The target is protein-N(pi)-phosphohistidine–D-fructose phosphotransferase from Enterobacterales, possibly a single domain of it. Its site comprises helical residues in two stretches far apart in sequence, together with nearby loops. Everything reported here, structures and outcomes alike, was computed rather than measured.

Target sequence: MDFNIVAVTACVSGVAHTYMAAERLEKVGHHEKWHLKVETQGALGVENRITAEDIARAEVVLLVTDIEIDDPHRFRGLRTIKTSIKSFLLQPQQIVEAVKSIMKKPVVYVELP

Starting binder, a 73-residue minibinder: SPYRDFIESQISFGRRQLRKLKNQKKKREFTAEFNALIKKYEQNLDNEAALDQIIDQFADLLSRAMLQVHKEQ

Backbone model:
């Protein structure tokens, strides 16, 4: 499915995990044929910031984060899936299945285990 | 194993970060730590508790290396 997805990865002390998660999300999105944009938030600042235009096109936001992200209110009104960076990197397929499931529902927030 | 897959990703990512380092002393120091962790990983392939700890050790090392790469810009 050609889903329009935005994602944020964020961690305070794990700069490497933030970027590894972003890389893994890009790989997963490529295999799933998602139209994906990934913003990173960490000790190196915010990179690839998701714009209002990106949000207007998006159907789901993926919050792959260990901390509260910068400016979370911009995603209000989007289907939201949240998971920790470690859980995502250990079992990336869980987020893929969650995206397929949430697309069958109205706007909802789901936090993965 | 998902722990092994995770660590293999850390190793691949780490090699790319270490190649970016310009300071030769720092590069040698980070590379030595990196290789020591790879050895520890190879000695514990079937020990999930040890592998979980190694994930955290790689995370710390790679974060320090990335900050050094950024500083050198």
């Amino acid at each position: 499915m050609d889903f329009n997805i935005v994602a944020v990865t964020a961690c305070v002390s794990g700069v490497a995990h933030t970027y590894m998660a972003a890389e893994r999300l890009e790989k997963v999105g490529h295999h799933e044929k998602w139209h994906l944009k990934v913003e990173t938030q960490g000790a190196l600042g915010v990179e690839n910031r998701i714009t209002a235009e990106d949000i207007a096109r998006a159907e789901v936001v993926l919050l792959v984060t260990d901390i509260e992200i910068d400016d979370p209110h911009r995603f209000r009104g989007l289907r939201t899936i949240k998971t920790s960076i470690k859980s995502f990197l250990l079992q990336p397929q869980q987020i893929v299945e969650a995206v397929k499931s949430i697309m069958k529902k109205p706007v909802v927030y789901v936090e993965l285990p | 194993s998902p722990y092994r897959d995770f660590i293999e990703s850390q190793i691949s990512f780490g090699r790319r970060q270490l190649r970016k380092l310009k300071n030769q002393k720092k590069k040698r120091e980070f590379t030595a730590e990196f290789n020591a962790l790879i050895k520890k990983y190879e000695q514990n392939l079937d020990n999930e508790a040890a592998l979980d700890q190694i994930i955290d050790q790689f995370a710390d090392l790679l974060s320090r290396a990335m900050l050094q790469v950024h500083k050198e810009q």

The binder's first helix initially lay against target residues Ala16 to Arg24 and Lys86 to Leu90. Its third helix reached target Val15, Ala16, His17, Tyr19, Leu44 and Lys86. Mutations below are always in the binder, and each trial was built on and compared with the running best.

In trial 1, Phe6→Trp made the design less likely to bind, by the model. Both rings packed against target His17, Lys86, Leu89 and Leu90, so the contacts did not explain the decline, though the larger indole may have fitted less comfortably.

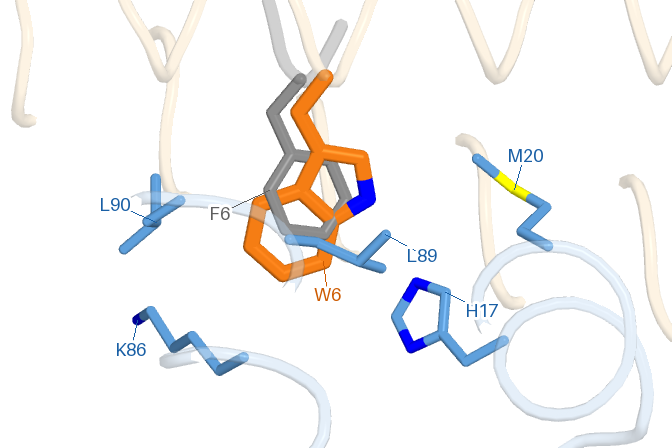
Phe6→Trp near target His17, Lys86, Leu89 and Leu90, with the old side chain gray, the new one orange and target residues blue. These views use one predicted model apiece and draw its polar contacts as dashes; some don't hold up in repeat predictions, and the text doesn't count them.

Trial 2, Tyr3→Met + Met66→Tyr, left predicted binding far less likely. Met3 only grazed target Leu90, where Tyr3 had packed. Tyr66 kept target Tyr19 but lost Val15 and Ala16, which the flexible methionine had also covered. Binder Ser63 gained packing on Val15, while Phe13 lost Ala16. Either mutation could have been responsible.

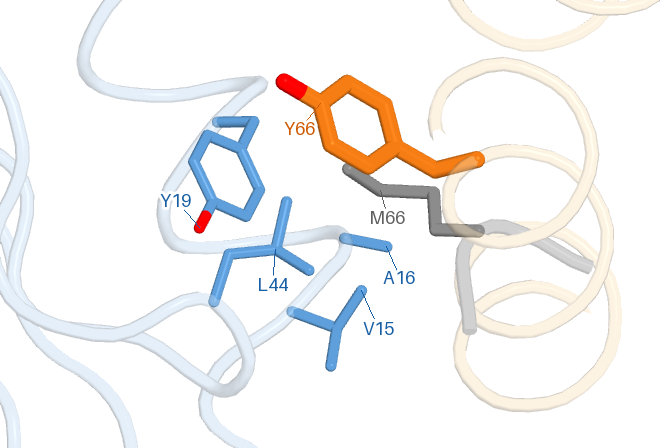
Met66→Tyr beside target Val15, Ala16, Tyr19 and Leu44.

With Arg16→Tyr in trial 3, the model judged binding less likely. Arginine had formed a salt bridge with target Glu23, whereas the neutral tyrosine found no stable partner. Losing the charge pair was the probable cost.

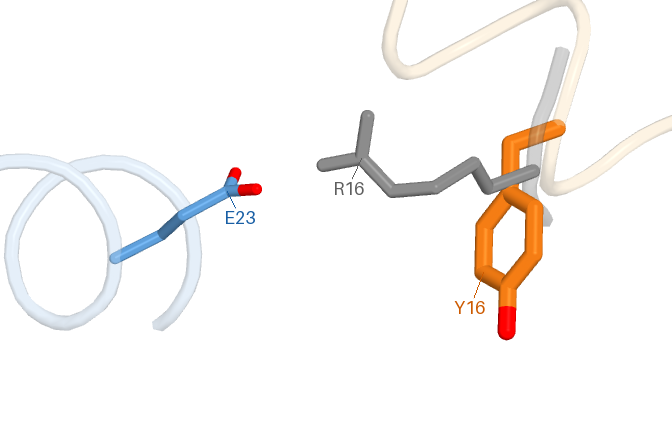
Arg16→Tyr and target Glu23.

Trial 4 combined Phe6→Ile + Leu62→Phe and was much less likely to bind, by the model. Phe6 had packed on target His17, Lys86, Leu89 and Leu90, and Leu62 had brushed Ala16. The variant could not be placed reliably, leaving no new contacts to interpret.

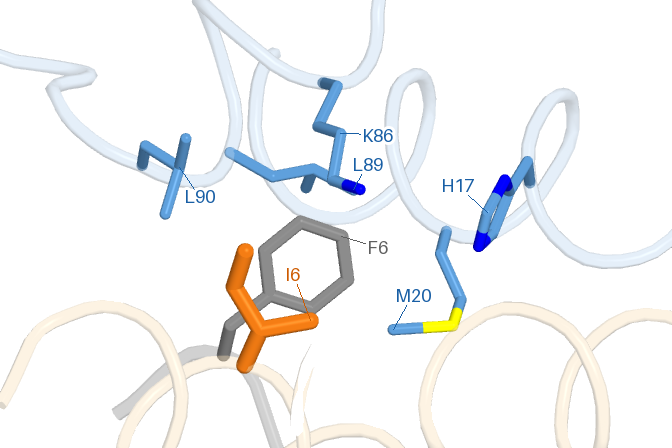
Phe6→Ile among target His17, Met20, Lys86, Leu89 and Leu90.

Phe13→Lys, in trial 5, sharply lowered the modelled likelihood of binding. The ring had covered target Ala16, Tyr19, Met20 and Glu23, but lysine made no lasting contact, even with the acidic Glu23 nearby. Binder Leu62 and Leu67 gained packing on Ala16 and Val15, respectively, which apparently could not replace a ring on this largely nonpolar patch.

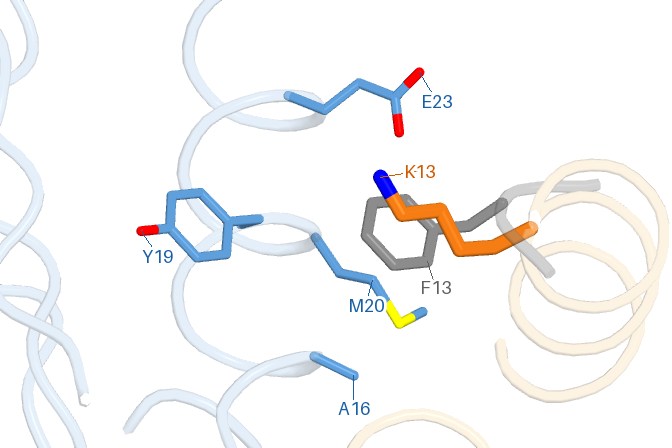
Phe13→Lys facing target Ala16, Tyr19, Met20 and Glu23.

In trial 6, Phe6→Leu + Ser63→Asp made the design more likely to bind, by the model, and it became the running best. Leu6 gave up target His17 and Lys86 but stayed against Leu89 and Leu90. Asp63 retained serine's hydrogen bonds to the backbone of target Val15 and Ala16 and added packing on Gly14. A carboxylate suits backbone NH groups near the start of a helix, which may have helped, but neither mutation was tested alone.

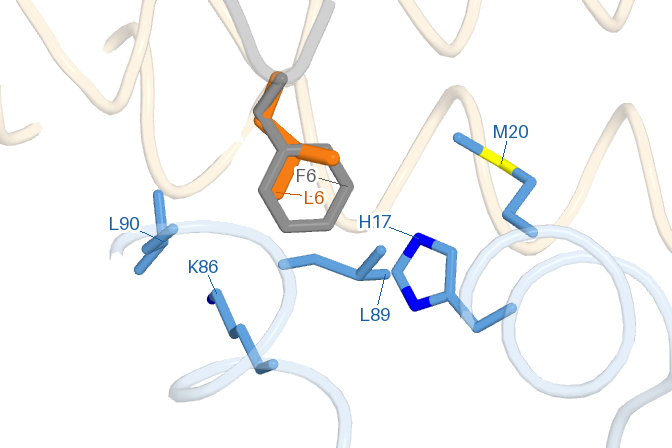
Phe6→Leu near target His17, Lys86, Leu89 and Leu90.

Trial 7, Ile55→Val + Asp63→Glu, made binding far less likely in the model. Ile55 had lightly touched target His17, Lys86 and Leu90, and valine grazed only Lys86. Glu63 packed on target Ser13 and Val15 but lost the backbone hydrogen bonds. Its extra methylene may have misplaced the carboxylate, although Val55 could also have contributed.

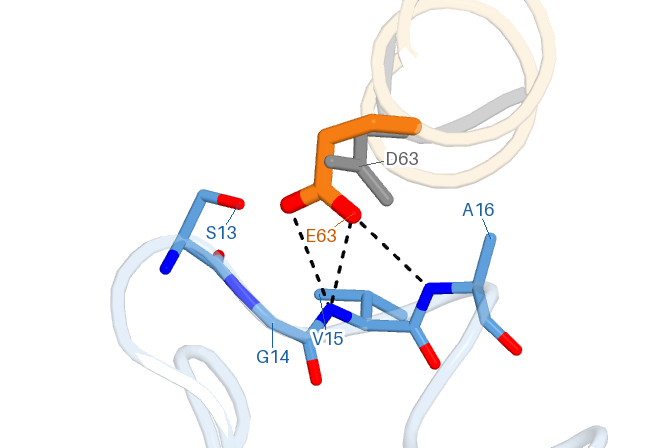
Asp63→Glu beside target Ser13, Gly14, Val15 and Ala16.

After Leu62→Pro in trial 8, the design was predicted to be much less likely to bind. Leucine packed on target Ala16 in the running best, while proline hardly reached it. Binder Asp63 gained packing on Ala16, but Met66 lost it and Phe13 lost Glu23. Proline lacks a backbone NH and probably distorted the third helix.

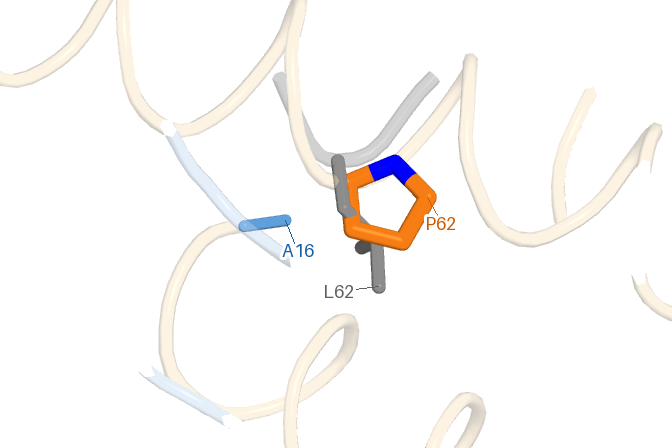
Leu62→Pro and target Ala16.

Leu67→Met, in trial 9, left the modelled likelihood of binding about the same and was not kept. Methionine packed on target Leu44, which leucine had only brushed, but the closer contact brought no evident benefit.

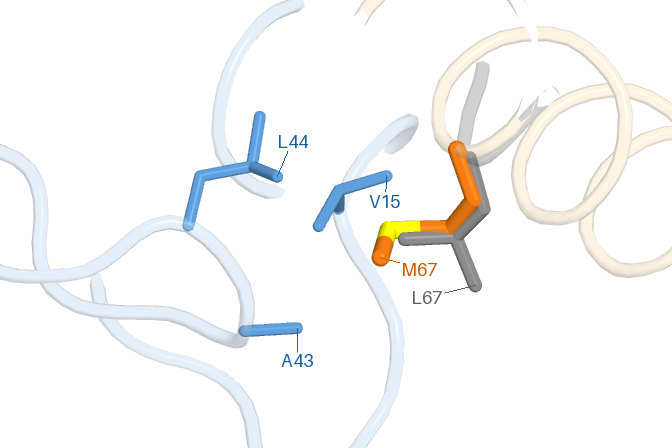
Leu67→Met near target Val15, Ala43 and Leu44.

In trial 10, Leu62→Ile was about as likely to bind as the running best, by the model, and was set aside. Both isomers packed on target Ala16, suggesting that either aliphatic shape served.

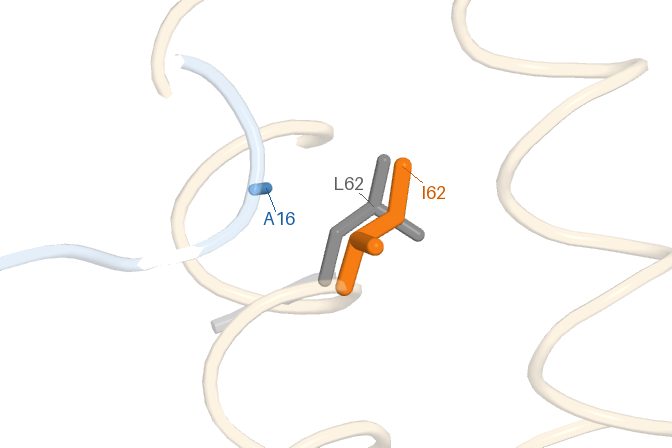
Leu62→Ile next to target Ala16.

Trial 11 paired Phe13→Tyr + Leu62→Phe, and the predicted chance of binding fell steeply. Tyr13 retained target Met20 but lost Ala16, Tyr19 and Glu23, while Phe62 packed on Ala16 as leucine had. The added hydroxyl or the bulkier neighbor may have displaced the ring at position 13.

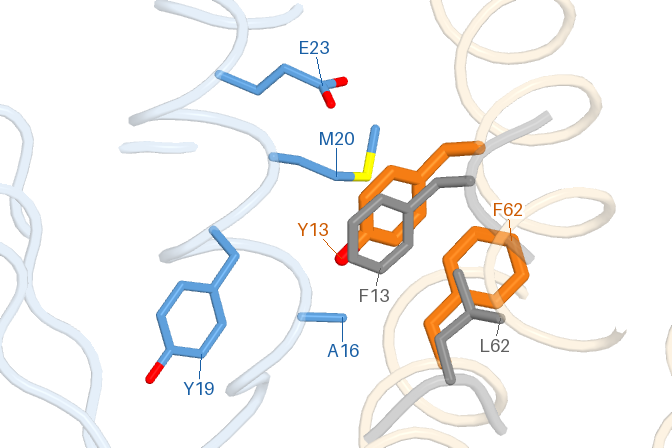
Phe13→Tyr + Leu62→Phe with target Ala16, Tyr19, Met20 and Glu23.

For Leu6→Ile + Gln10→Pro in trial 12, the model found binding far less likely. Ile6 kept target Leu90 but lost Leu89, and Pro10 kept Met20 but lost glutamine's hydrogen bond to His17. The binder shifted, bringing its Tyr3 to target Val28, Glu32 and Pro92, while its Pro2, Phe13 and His70 lost Leu90, Glu23 and Leu44, respectively. Proline may have disturbed the first helix, though its effect was not isolated.

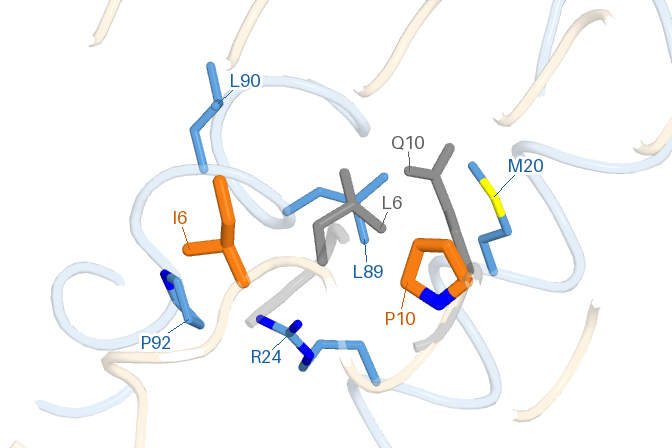
Leu6→Ile + Gln10→Pro near target Met20, Arg24, Leu89 and Leu90, with the old binder laid onto the new pose.

Asp63→Tyr, in trial 13, was much less likely to bind, by the model. Aspartate had sat against target Gly14 and the backbone of Val15 and Ala16, and the variant had no dependable placement. A large ring was plausibly too bulky so close to the target's main chain.

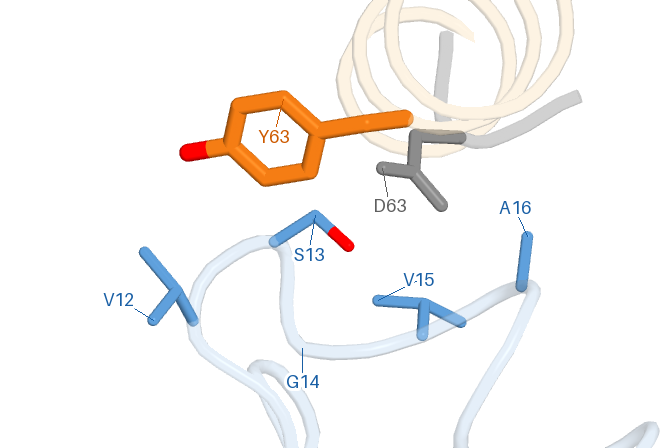
Asp63→Tyr beside target residues Val12 to Ala16.

In trial 14, Gln10→Glu made predicted binding more likely and was carried into the running best. Like glutamine, glutamate hydrogen-bonded to target His17 and packed on Met20. The unchanged contacts did not explain the gain, but a charged acceptor of the same length may have paired better with histidine.

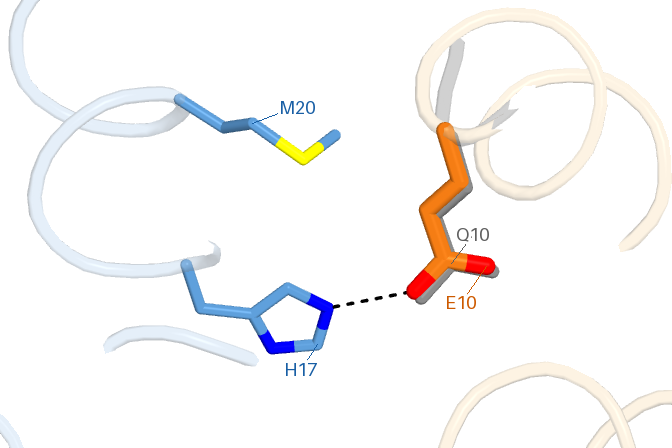
Gln10→Glu with target His17 and Met20.

Trial 15, Glu10→Asn + Asp63→Tyr, greatly reduced the modelled likelihood of binding. Glu10 had engaged target His17 and Met20, and Asp63 now hydrogen-bonded only to the Ala16 backbone in the running best. The variant's position was uncertain. Because Tyr63 alone had produced the same result, little could be learned about Asn10.

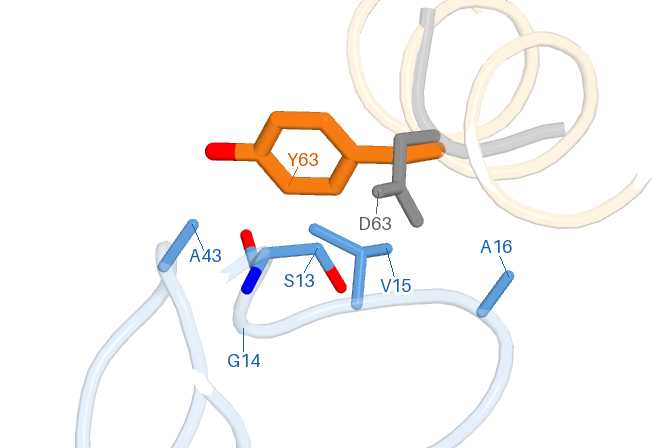
Asp63→Tyr near target Ser13 to Ala16 and Ala43, with the variant laid onto the earlier design's pose.

With Ala59→Met in trial 16, the design was far less likely to bind, by the model. Both residues packed on target His17, and binder Ile55 even gained packing on Lys86. The contacts did not account for the drop, but methionine may have crowded a space suited to a methyl group.

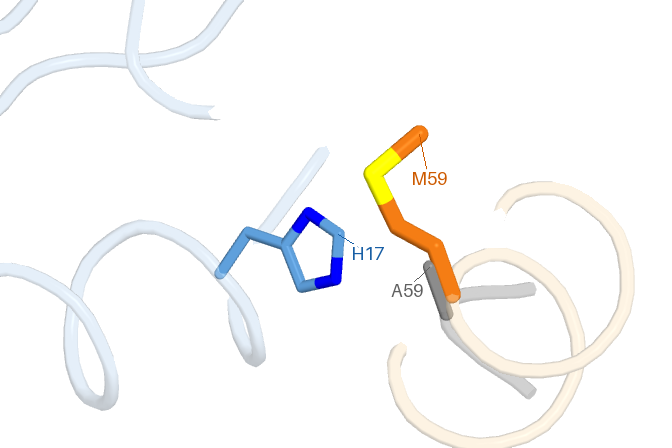
Ala59→Met against target His17.

In trial 17, Asp56→Met + Asp63→Glu left binding much less likely in the model. Met56 lost the salt bridge to target Lys86 and only skimmed that residue. Glu63 packed on target Ser13 and hydrogen-bonded to the backbone of Gly14 instead of Ala16. Binder Ser9 gained a hydrogen bond to Arg24. Both the lost charge pair and the displaced carboxylate may have mattered.

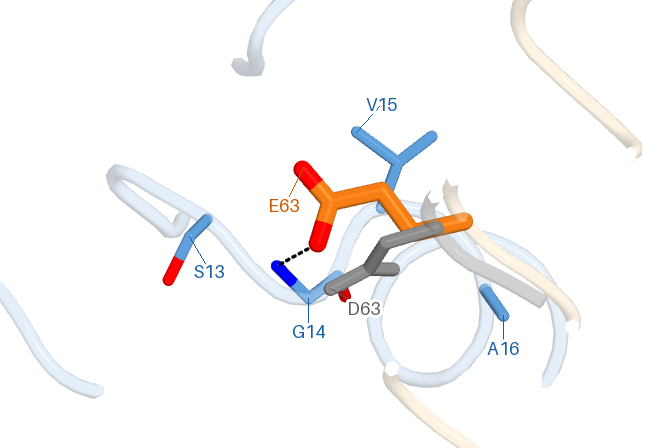
Asp63→Glu alongside target Ser13, Gly14, Val15 and Ala16.

Glu10→Arg, in trial 18, caused a large fall in the predicted likelihood of binding. Arginine still packed on target Met20 but lost the hydrogen bond to His17, and binder Phe13 lost Ala16 and Tyr19. A long, positive hydrogen-bond donor was probably a poor partner where an acceptor had served.

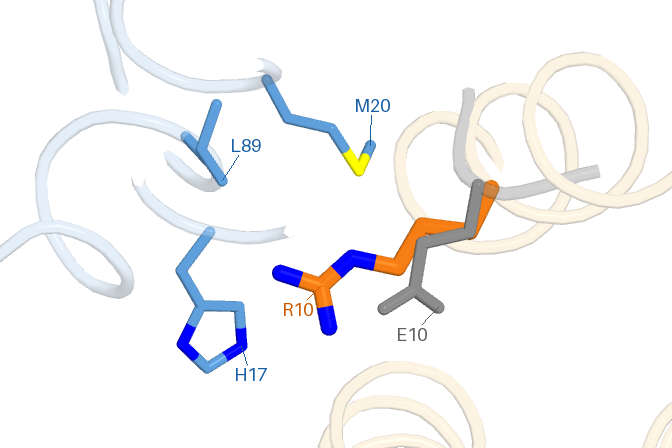
Glu10→Arg near target His17, Met20 and Leu89.

The best design overall came from trial 14 and carried Phe6→Leu + Gln10→Glu + Ser63→Asp. It was far more likely to bind than the starting design, by the model, and its interface was predicted with confidence.

Final binder: SPYRDLIESEISFGRRQLRKLKNQKKKREFTAEFNALIKKYEQNLDNEAALDQIIDQFADLLDRAMLQVHKEQ

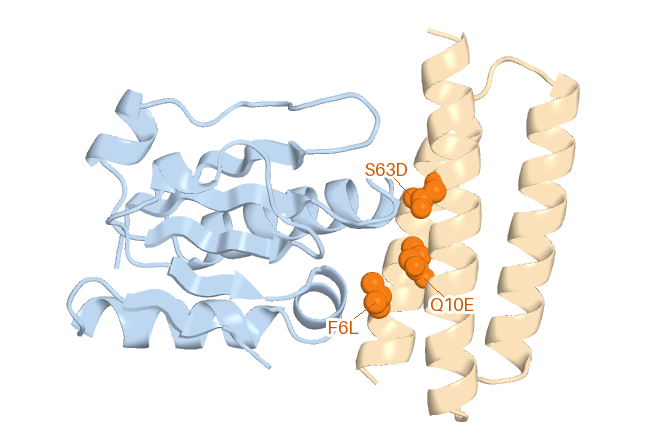
The final complex, with the target pale blue, the binder pale orange and the side chains of Phe6→Leu, Gln10→Glu and Ser63→Asp as orange spheres.

On the binder's first helix, the predictions favored glutamate at position 10 for target His17, phenylalanine at 13 for the Ala16–Tyr19–Met20 patch, and arginine at 16 for Glu23. On the third, they favored a small residue at 59 against His17 and leucine or isoleucine at 62 against Ala16. With support only from paired mutations, they also favored Leu6 and Tyr3 on the target's Leu89–Leu90 patch, Asp56 opposite Lys86, the short Asp63 at the Ala16 backbone, and Met66 across Val15, Ala16 and Tyr19. Binder Pro2, Asp52 and His70 contacted target Leu90, Lys86 and Leu44, respectively, but were never varied. The predictions argued against extra bulk at binder positions 6, 59 and 63, positive charge at 10 or 13, removal of salt bridges, and proline within either contacting helix.